The target is TsaE from Synechococcales, a protein that helps make the tRNA modification threonylcarbamoyladenosine. Its site combines a helical face with neighbouring loops, and mixes hydrophobic and charged side chains.

Target sequence: MFDQISVPRTIQGNSNESSWILNNHDATIQFGECLVKALSNTQILLLDGPLGAGKTSLVKGLGIGLCISEPITSPTFALAHHYLMGERALIHLDLYRLGNPIAANELFFQEEEIANNLNGLMVIEWPSRLKIEINDACKMQIQYLPNGGRKIQLLSFKKDDNRLCTSE

Starting minibinder, 84 residues: GPMTLEELKREFREAKTPRAVKRAFFKYSVENGPAEVLKFVPLLSRYLTPEEVRQAIKLVVESFGENYDDYAAAVDKILREEQQ

A model of the two together, with the target as the first chain:
């Protein structure tokens, strides 16, 4: 259960399912802003959902919560945007255009090195393009609702992995 | 030029997480081709658990458009041999 997320009254939550109802675009941004505190120990956020569901709007909310003054824009064409001037670096990937798994995996590994060096938060749209299993991520899914709103669900939360793999 | 085997081994020794090992192996395989992937199962097993080795082989072969199911029995056989 995601007890760390405090949302305004305009956002309905379901404590049993770790899911929230986002009635409009502003609610999506507000949810992203509220989510930042819960992600303080998270390095990777995987953001799944169909085209137009509000994934980039959620990231704009994260930017507000991180006090990033730069405009946050979709990285669909650039593949990656870096926002270095907030309370925490934000590395924003969109893998939509990378149908080749080699290209998607290469971008992930490259950007993960950058994010780790900055102790940043890496947010990935269209994570299904990856062939890499990412067990230490927070994964969220946004879905359309019939009434025009959205439902966001927490599908998995970061696992603590202290294992050192260096061999003698 | 493509990553050499000695550079790969250095990357493995310096890796601090299973994902860093998989990253190095993936980079090597992209640069050198996936044809000899099974030969790396013993080396990978020095740094990775059996399940992590399966994940590393799967990552490479499926990124090149192959099906891990065609490799699974061979991978498991080699992993059993490494436990002895």
């Amino acid at each position: 259960m995601f007890d760390q997320i405090s949302v305004p009254r305009t956002i309905q939550g379901n404590s049993n399912e770790s899911s929230w109802i986002l009635n409009n675009h502003d609610a999506t941004i507000q949810f992203g802003e509220c989510l930042v505190k819960a992600l303080s120990n998270t390095q990777i956020l995987l953001l799944d959902g169909p085209l137009g569901a509000g994934k980039t709007s959620l990231v704009k909310g994260l930017g507000i919560g991180l006090c990033i003054s730069e405009p946050i824009t979709s990285p669909t064409f650039a593949l990656a945007h870096h926002y270095l001037m907030g309370e925490r670096a934000l590395i924003h990937l969109d893998l939509y255009r990378l149908g080749n798994p080699i290209a998607a995996n290469e971008l992930f590994f490259q950007e993960e090195e950058i994010a780790n060096n900055l102790n940043g938060l890496m947010v990935i749209e269209w994570p299904s393009r990856l062939k890499i299993e990412i067990n230490d991520a927070c994964k969220m899914q946004i879905q359309y609702l019939p009434n025009g709103g959205r439902k966001i669900q927490l599908l998995s939360f970061k696992k603590d992995d202290n294992r050192l793999c260096t061999s003698e | 030029g493509p990553m050499t085997l000695e550079e790969l081994k250095r990357e493995f020794r310096e890796a601090k997480t299973p994902r860093a090992v998989k990253r190095a192996f993936f980079k090597y395989s992209v640069e050198n081709g996936p044809a000899e992937v099974l030969k790396f199962v013993p080396l990978l097993s020095r740094y990775l658990t059996p399940e992590e080795v399966r994940q590393a082989i799967k990552l490479v072969v499926e990124s090149f458009g192959e099906n891990y199911d065609d490799y699974a029995a061979a991978v498991d056989k080699i992993l059993r041999e490494e436990q002895q």

All the structures and binding outcomes here were computed, and none was measured.

## Thr17, Pro18, Phe26 and Ser63

We began with Thr17 to Val, Pro18 to Gln, Phe26 to Ile and Ser63 to Thr, which together were predicted to hurt binding badly. The binder's Phe26 had rested on the target's Ile102, Asn105 and Phe109, while Ser63 had hydrogen-bonded to Asn105 and Pro18 had lain against Cys165. The variant had no reliable pose, and we could not single out a cause.

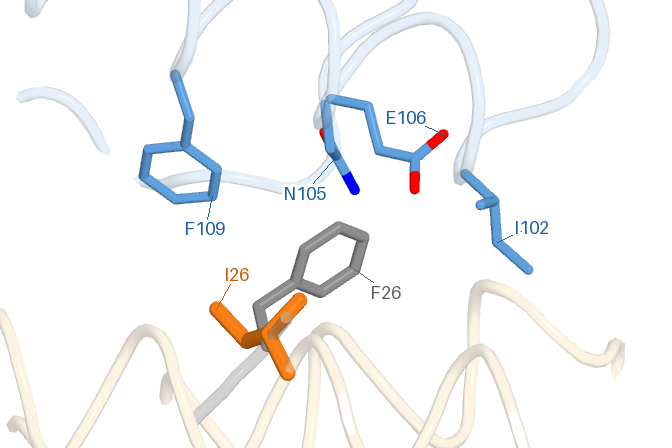
Phe26 to Ile, overlaid on the earlier pose near Ile102, Asn105 and Phe109, with the old side chain gray, the new one orange and target residues blue. Only one of the repeated predictions is pictured each time, with dashes for its possible hydrogen bonds; the description keeps to bonds found in a majority of the models.

## Arg23

As a variant of the current lead, still the starting design, Arg23 to Asn was a far weaker predicted binder. The arginine had lain across the target's Phe109 and formed a salt bridge with Glu113. Short, neutral asparagine probably could do neither, and no convincing complex emerged.

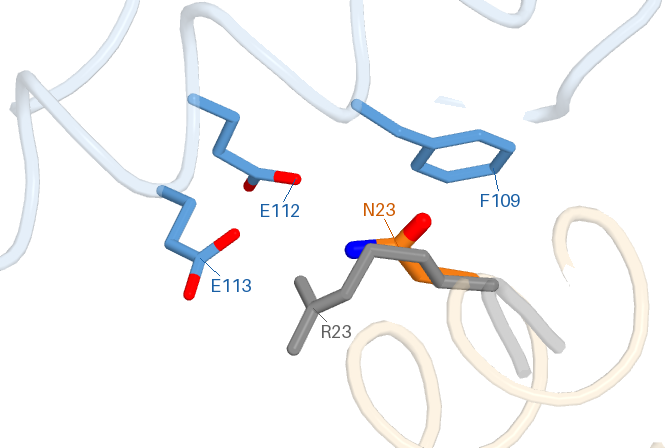
Arg23 to Asn beside the target's Phe109, Glu112 and Glu113.

## Phe64

What Phe64 to His did to predicted binding was essentially nothing. Either ring leaned on the target's Ile102, suggesting that this contact tolerated some polarity. We kept phenylalanine.

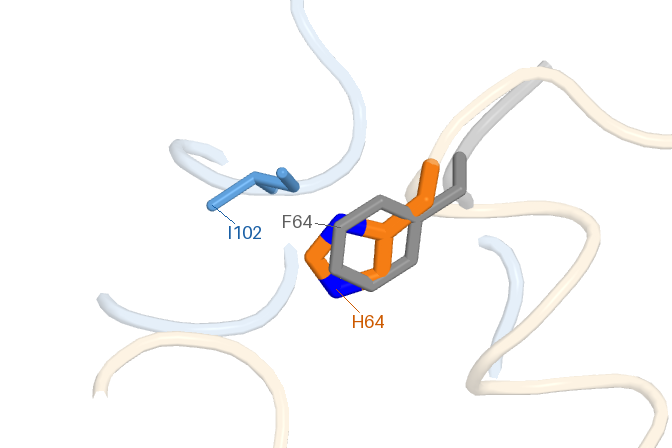
Phe64 to His beside the target's Ile102.

## Phe26

Predicted affinity following Phe26 to Tyr turned out lower. Tyrosine stayed on the target's Phe109 and gained a hydrogen bond to Asn105, but it lost Ile102, as did the binder's Val30 and Phe64. Accommodating the hydroxyl seemed to cost more in hydrophobic packing than the bond repaid.

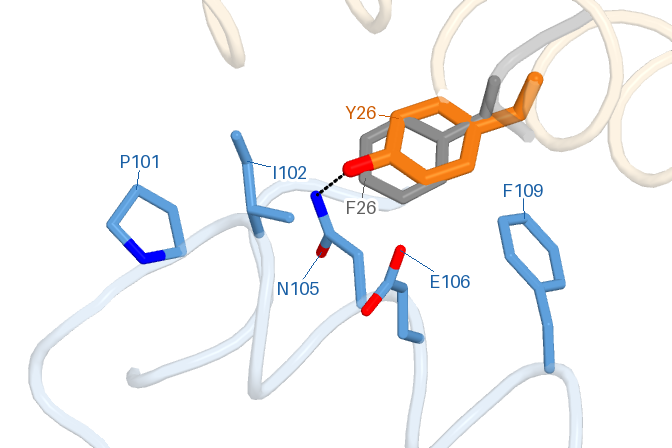
Phe26 to Tyr among the target's Ile102, Asn105 and Phe109.

## Glu52

The Glu52 to Asn change helped binding in the model. It gave up a salt bridge with the target's Arg163 and only grazed Asn162. However, the binder's Pro18 now met Asn162 and Leu164, and Tyr47 made a backbone-to-backbone hydrogen bond with Cys165. A neutral residue may have let this target loop settle more closely, and the variant became the current lead.

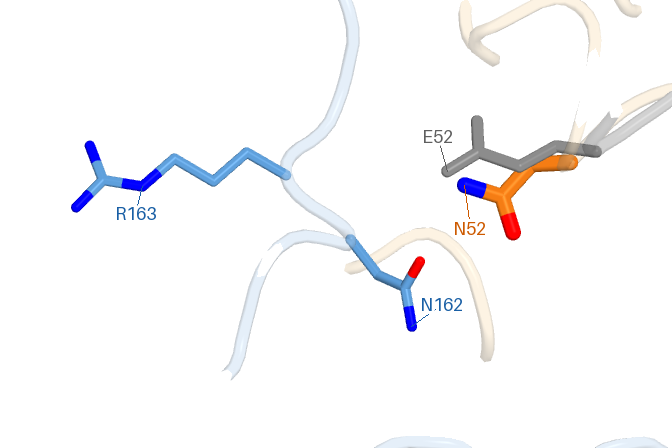
Glu52 to Asn near the target's Asn162 and Arg163.

## Thr49

Against that lead, Thr49 to Ser was predicted to be about equally effective. This binder loop position only brushed the target's Cys165, and with serine also Asp161, so the missing methyl group apparently mattered little. Threonine stayed.

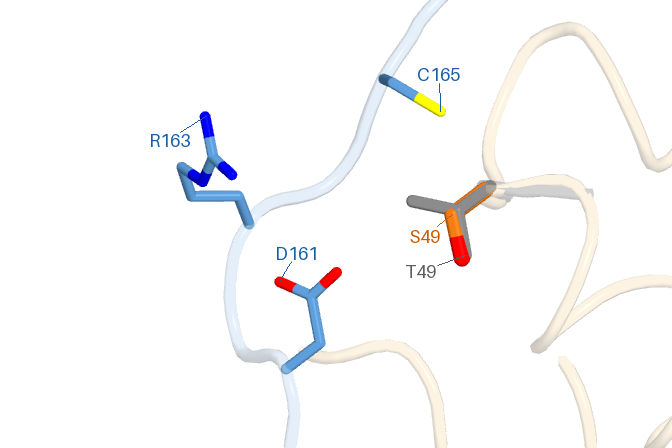
Thr49 to Ser near the target's Asp161 and Cys165.

## Arg19

What Arg19 to Thr did to modelled binding was reduce it sharply. Arginine had run along the target's Phe108, Phe109 and Ile132 and formed salt bridges with Glu112 and Asp136. Its long carbon chain and charged tip suited that mixed surface. Threonine has neither, which probably explains why no dependable pose remained.

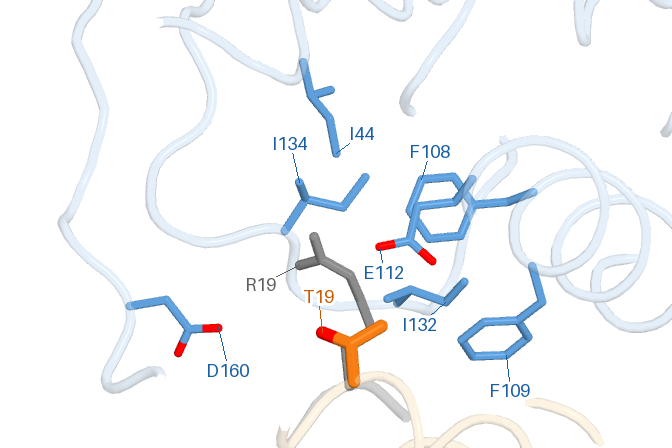
Arg19 to Thr near the target's Phe108, Phe109, Glu112 and Ile132.

## Arg23, Val30, Gln55 and Phe64

Computed affinity fell with Arg23 to Trp, Val30 to Glu, Gln55 to Met and Phe64 to Tyr combined. Tryptophan spread over the target's Ile102, Asn105, Phe109 and Lys131 and hydrogen-bonded to Glu106, but arginine's salt bridge, in this lead with Glu112, was gone. The binder's Glu30 and Tyr64 no longer held Ile102, Met55 scarcely reached Glu133, and Phe26 left Asn105 and Phe109. These losses plausibly outweighed the new contacts, though no mutation could be blamed individually.

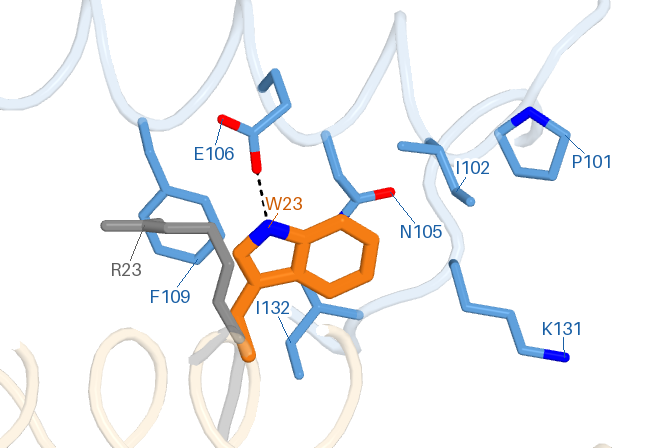
Arg23 to Trp, with the old binder overlaid on the new pose, near the target's Ile102, Glu106, Phe109 and Lys131.

## Leu48

The Leu48 to Trp change was predicted to hurt binding. Leucine had only skimmed the target's Leu164 and Cys165. Tryptophan pressed against Arg163, while the binder's Pro18 lost Arg163 and Leu164, and Val30 lost Ile102. The bulky ring may have displaced better contacts.

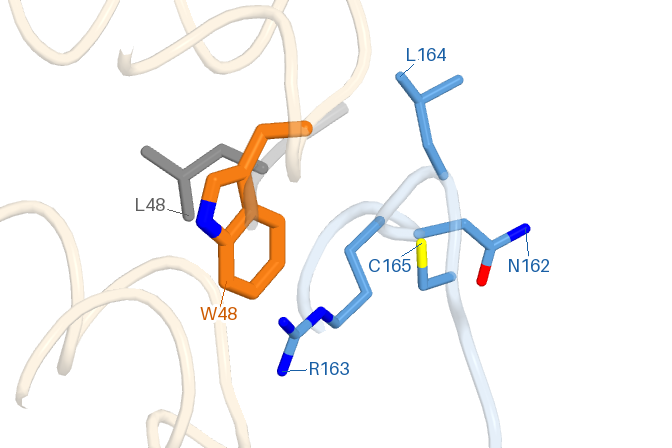
Leu48 to Trp beside the target's Arg163, Leu164 and Cys165.

## Pro18, Tyr47, Gln55 and Glu66

A variant carrying Pro18 to Ala, Tyr47 to Phe, Gln55 to Asn and Glu66 to Gly was a stronger predicted binder. Proline had packed along the target's Asn162 to Leu164. Alanine, which has the backbone NH that proline lacks, hydrogen-bonded to the backbone of Asn162, and the binder's Thr17 and Arg19 also engaged that residue.

Asn55 hydrogen-bonded to the target's Glu133, where glutamine had only packed in the preceding lead. Phe47 kept the backbone bond to Cys165, position 66 still made no lasting contact, and Val30 slipped off Ile102. The new hydrogen bonds may have helped, but the credit belonged to the whole set, which became the current lead.

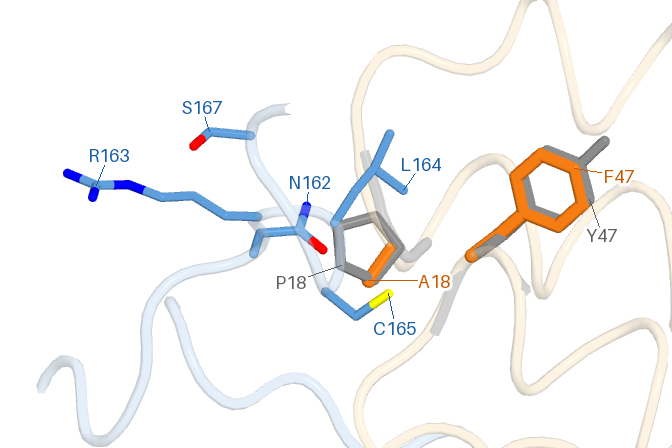
Pro18 to Ala and Tyr47 to Phe along the target's Asn162 to Cys165.

## Arg19, Lys22, Leu48 and Glu62

What Arg19 to Gln, Lys22 to Leu, Leu48 to Ser and Glu62 to Lys did to predicted binding was reduce it drastically, leaving no trustworthy pose. The last three positions had made only glancing contact. Losing Arg19's salt bridges to the target's Glu112 and Asp136 was the likeliest cause, consistent with the threonine variant, though not isolated here.

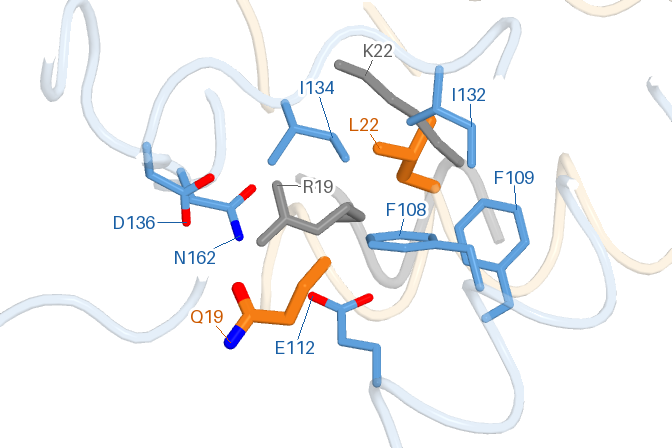
Arg19 to Gln and Lys22 to Leu, overlaid on the earlier pose near the target's Phe109, Glu112 and Asp136.

## Asn52

Modelled affinity following Asn52 to Asp turned out much lower. Both residues just brushed the target's Arg163, and Val30 even regained Ile102, so the contacts did not explain the drop. Since asparagine had also beaten glutamate, negative charge here may have been unfavourable, perhaps because of the target's Asp161.

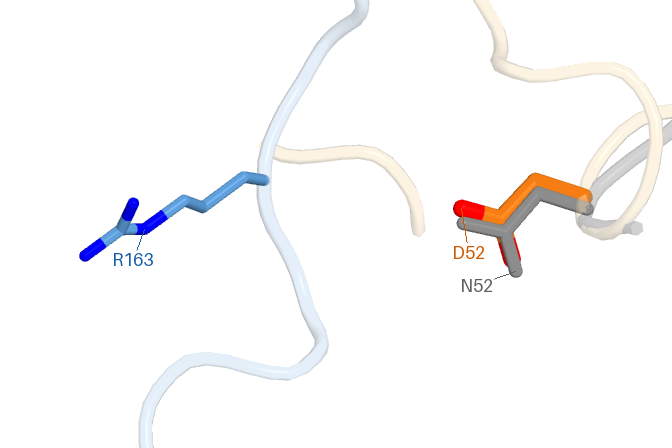
Asn52 to Asp near the target's Arg163.

## Ala18, Arg23, Leu48 and Ser63

Together, Ala18 to Leu, Arg23 to Tyr, Leu48 to Ile and Ser63 to Ile hurt predicted binding severely, and the binder could not be placed with confidence. Leucine might have crowded the target's Asn162, where alanine sat closely. Arg23's contact with Phe109 and Ser63's bond to Asn105 were also at stake, so the cause stayed uncertain.

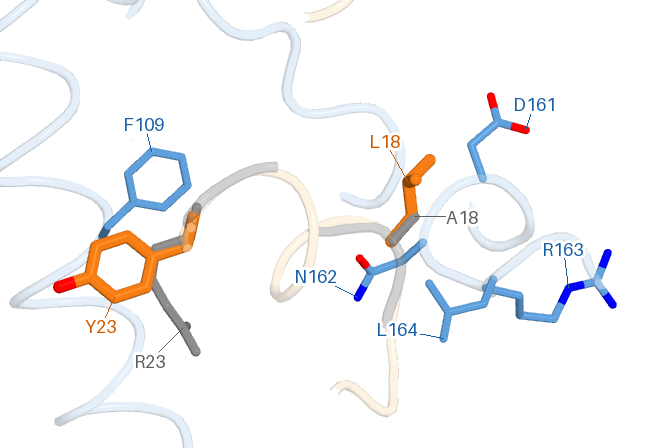
Ala18 to Leu and Arg23 to Tyr near the target's Asn162 and Phe109.

## Ser63

As a variant of the current lead, Ser63 to Val was a stronger binder in the model. It traded the hydrogen bond with the target's Asn105 for packing against Pro101, Ile102 and Lys131. The binder's Lys22, Val30 and Glu62 also settled against Ile132, Ile102 and Lys131, respectively. A compact hydrophobic group apparently suited this spot, where threonine and isoleucine had been tried only alongside other mutations. This became the current lead.

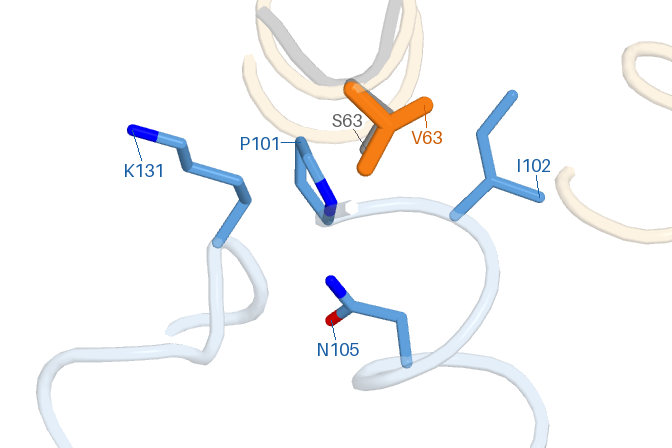
Ser63 to Val among the target's Pro101, Ile102, Asn105 and Lys131.

## Leu59

What Leu59 to Gly did to computed binding was weaken it greatly. Leucine had nestled against the target's Phe109, Lys131 and Ile132. Glycine barely reached Lys131, and the binder's Lys22 lost Ile132. Removing the side chain probably left a cavity and may also have loosened the helix.

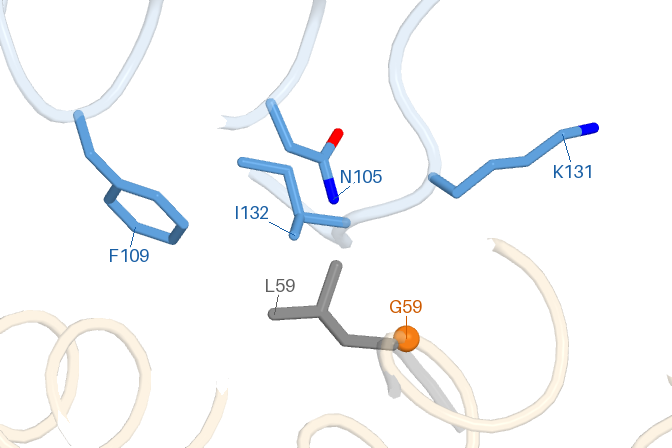
Leu59 to Gly beside the target's Phe109, Lys131 and Ile132.

## What the target wants

The best design was the Ser63 to Val variant, which also carried Ala18, Phe47, Asn52, Asn55 and Gly66. It had a confidently modelled interface and far better predicted binding than the start.

Final sequence: GPMTLEELKREFREAKTARAVKRAFFKYSVENGPAEVLKFVPLLSRFLTPENVRNAIKLVVEVFGGNYDDYAAAVDKILREEQQ

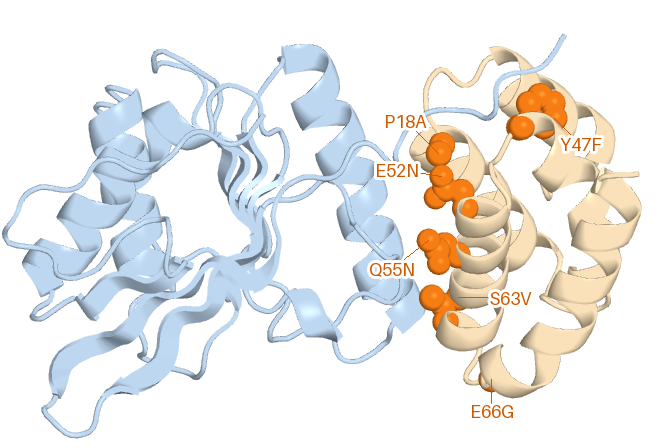
The final complex, with the target pale blue, the binder pale orange and side chains that differ from the start as orange spheres.

The predictions favoured a hydrophobic centre, with the binder's Phe26, Leu59 and Val63 covering the target's Ile102, Phe109 and Ile132, and Val30 and a ring at 64 adding to the cover on Ile102. Beside it, they favoured long, positive side chains: Arg19 to reach the target's Glu112 and Asp136, and Arg23 to lie on Phe109.

Along the target's loops, the preferred design used backbone hydrogen bonds from Ala18 to Asn162 and from Phe47 to Cys165. Its neutral Asn52 bonded to the backbone of Asp161, while Asn55 and Lys58 engaged Glu133.

The predictions argued against shortening the binder's Arg19, Arg23 or Leu59, adding a hydroxyl at 26, placing tryptophan at 48, or putting an acid at 52. An extra hydrogen bond or salt bridge was not favoured when it came with poorer packing nearby.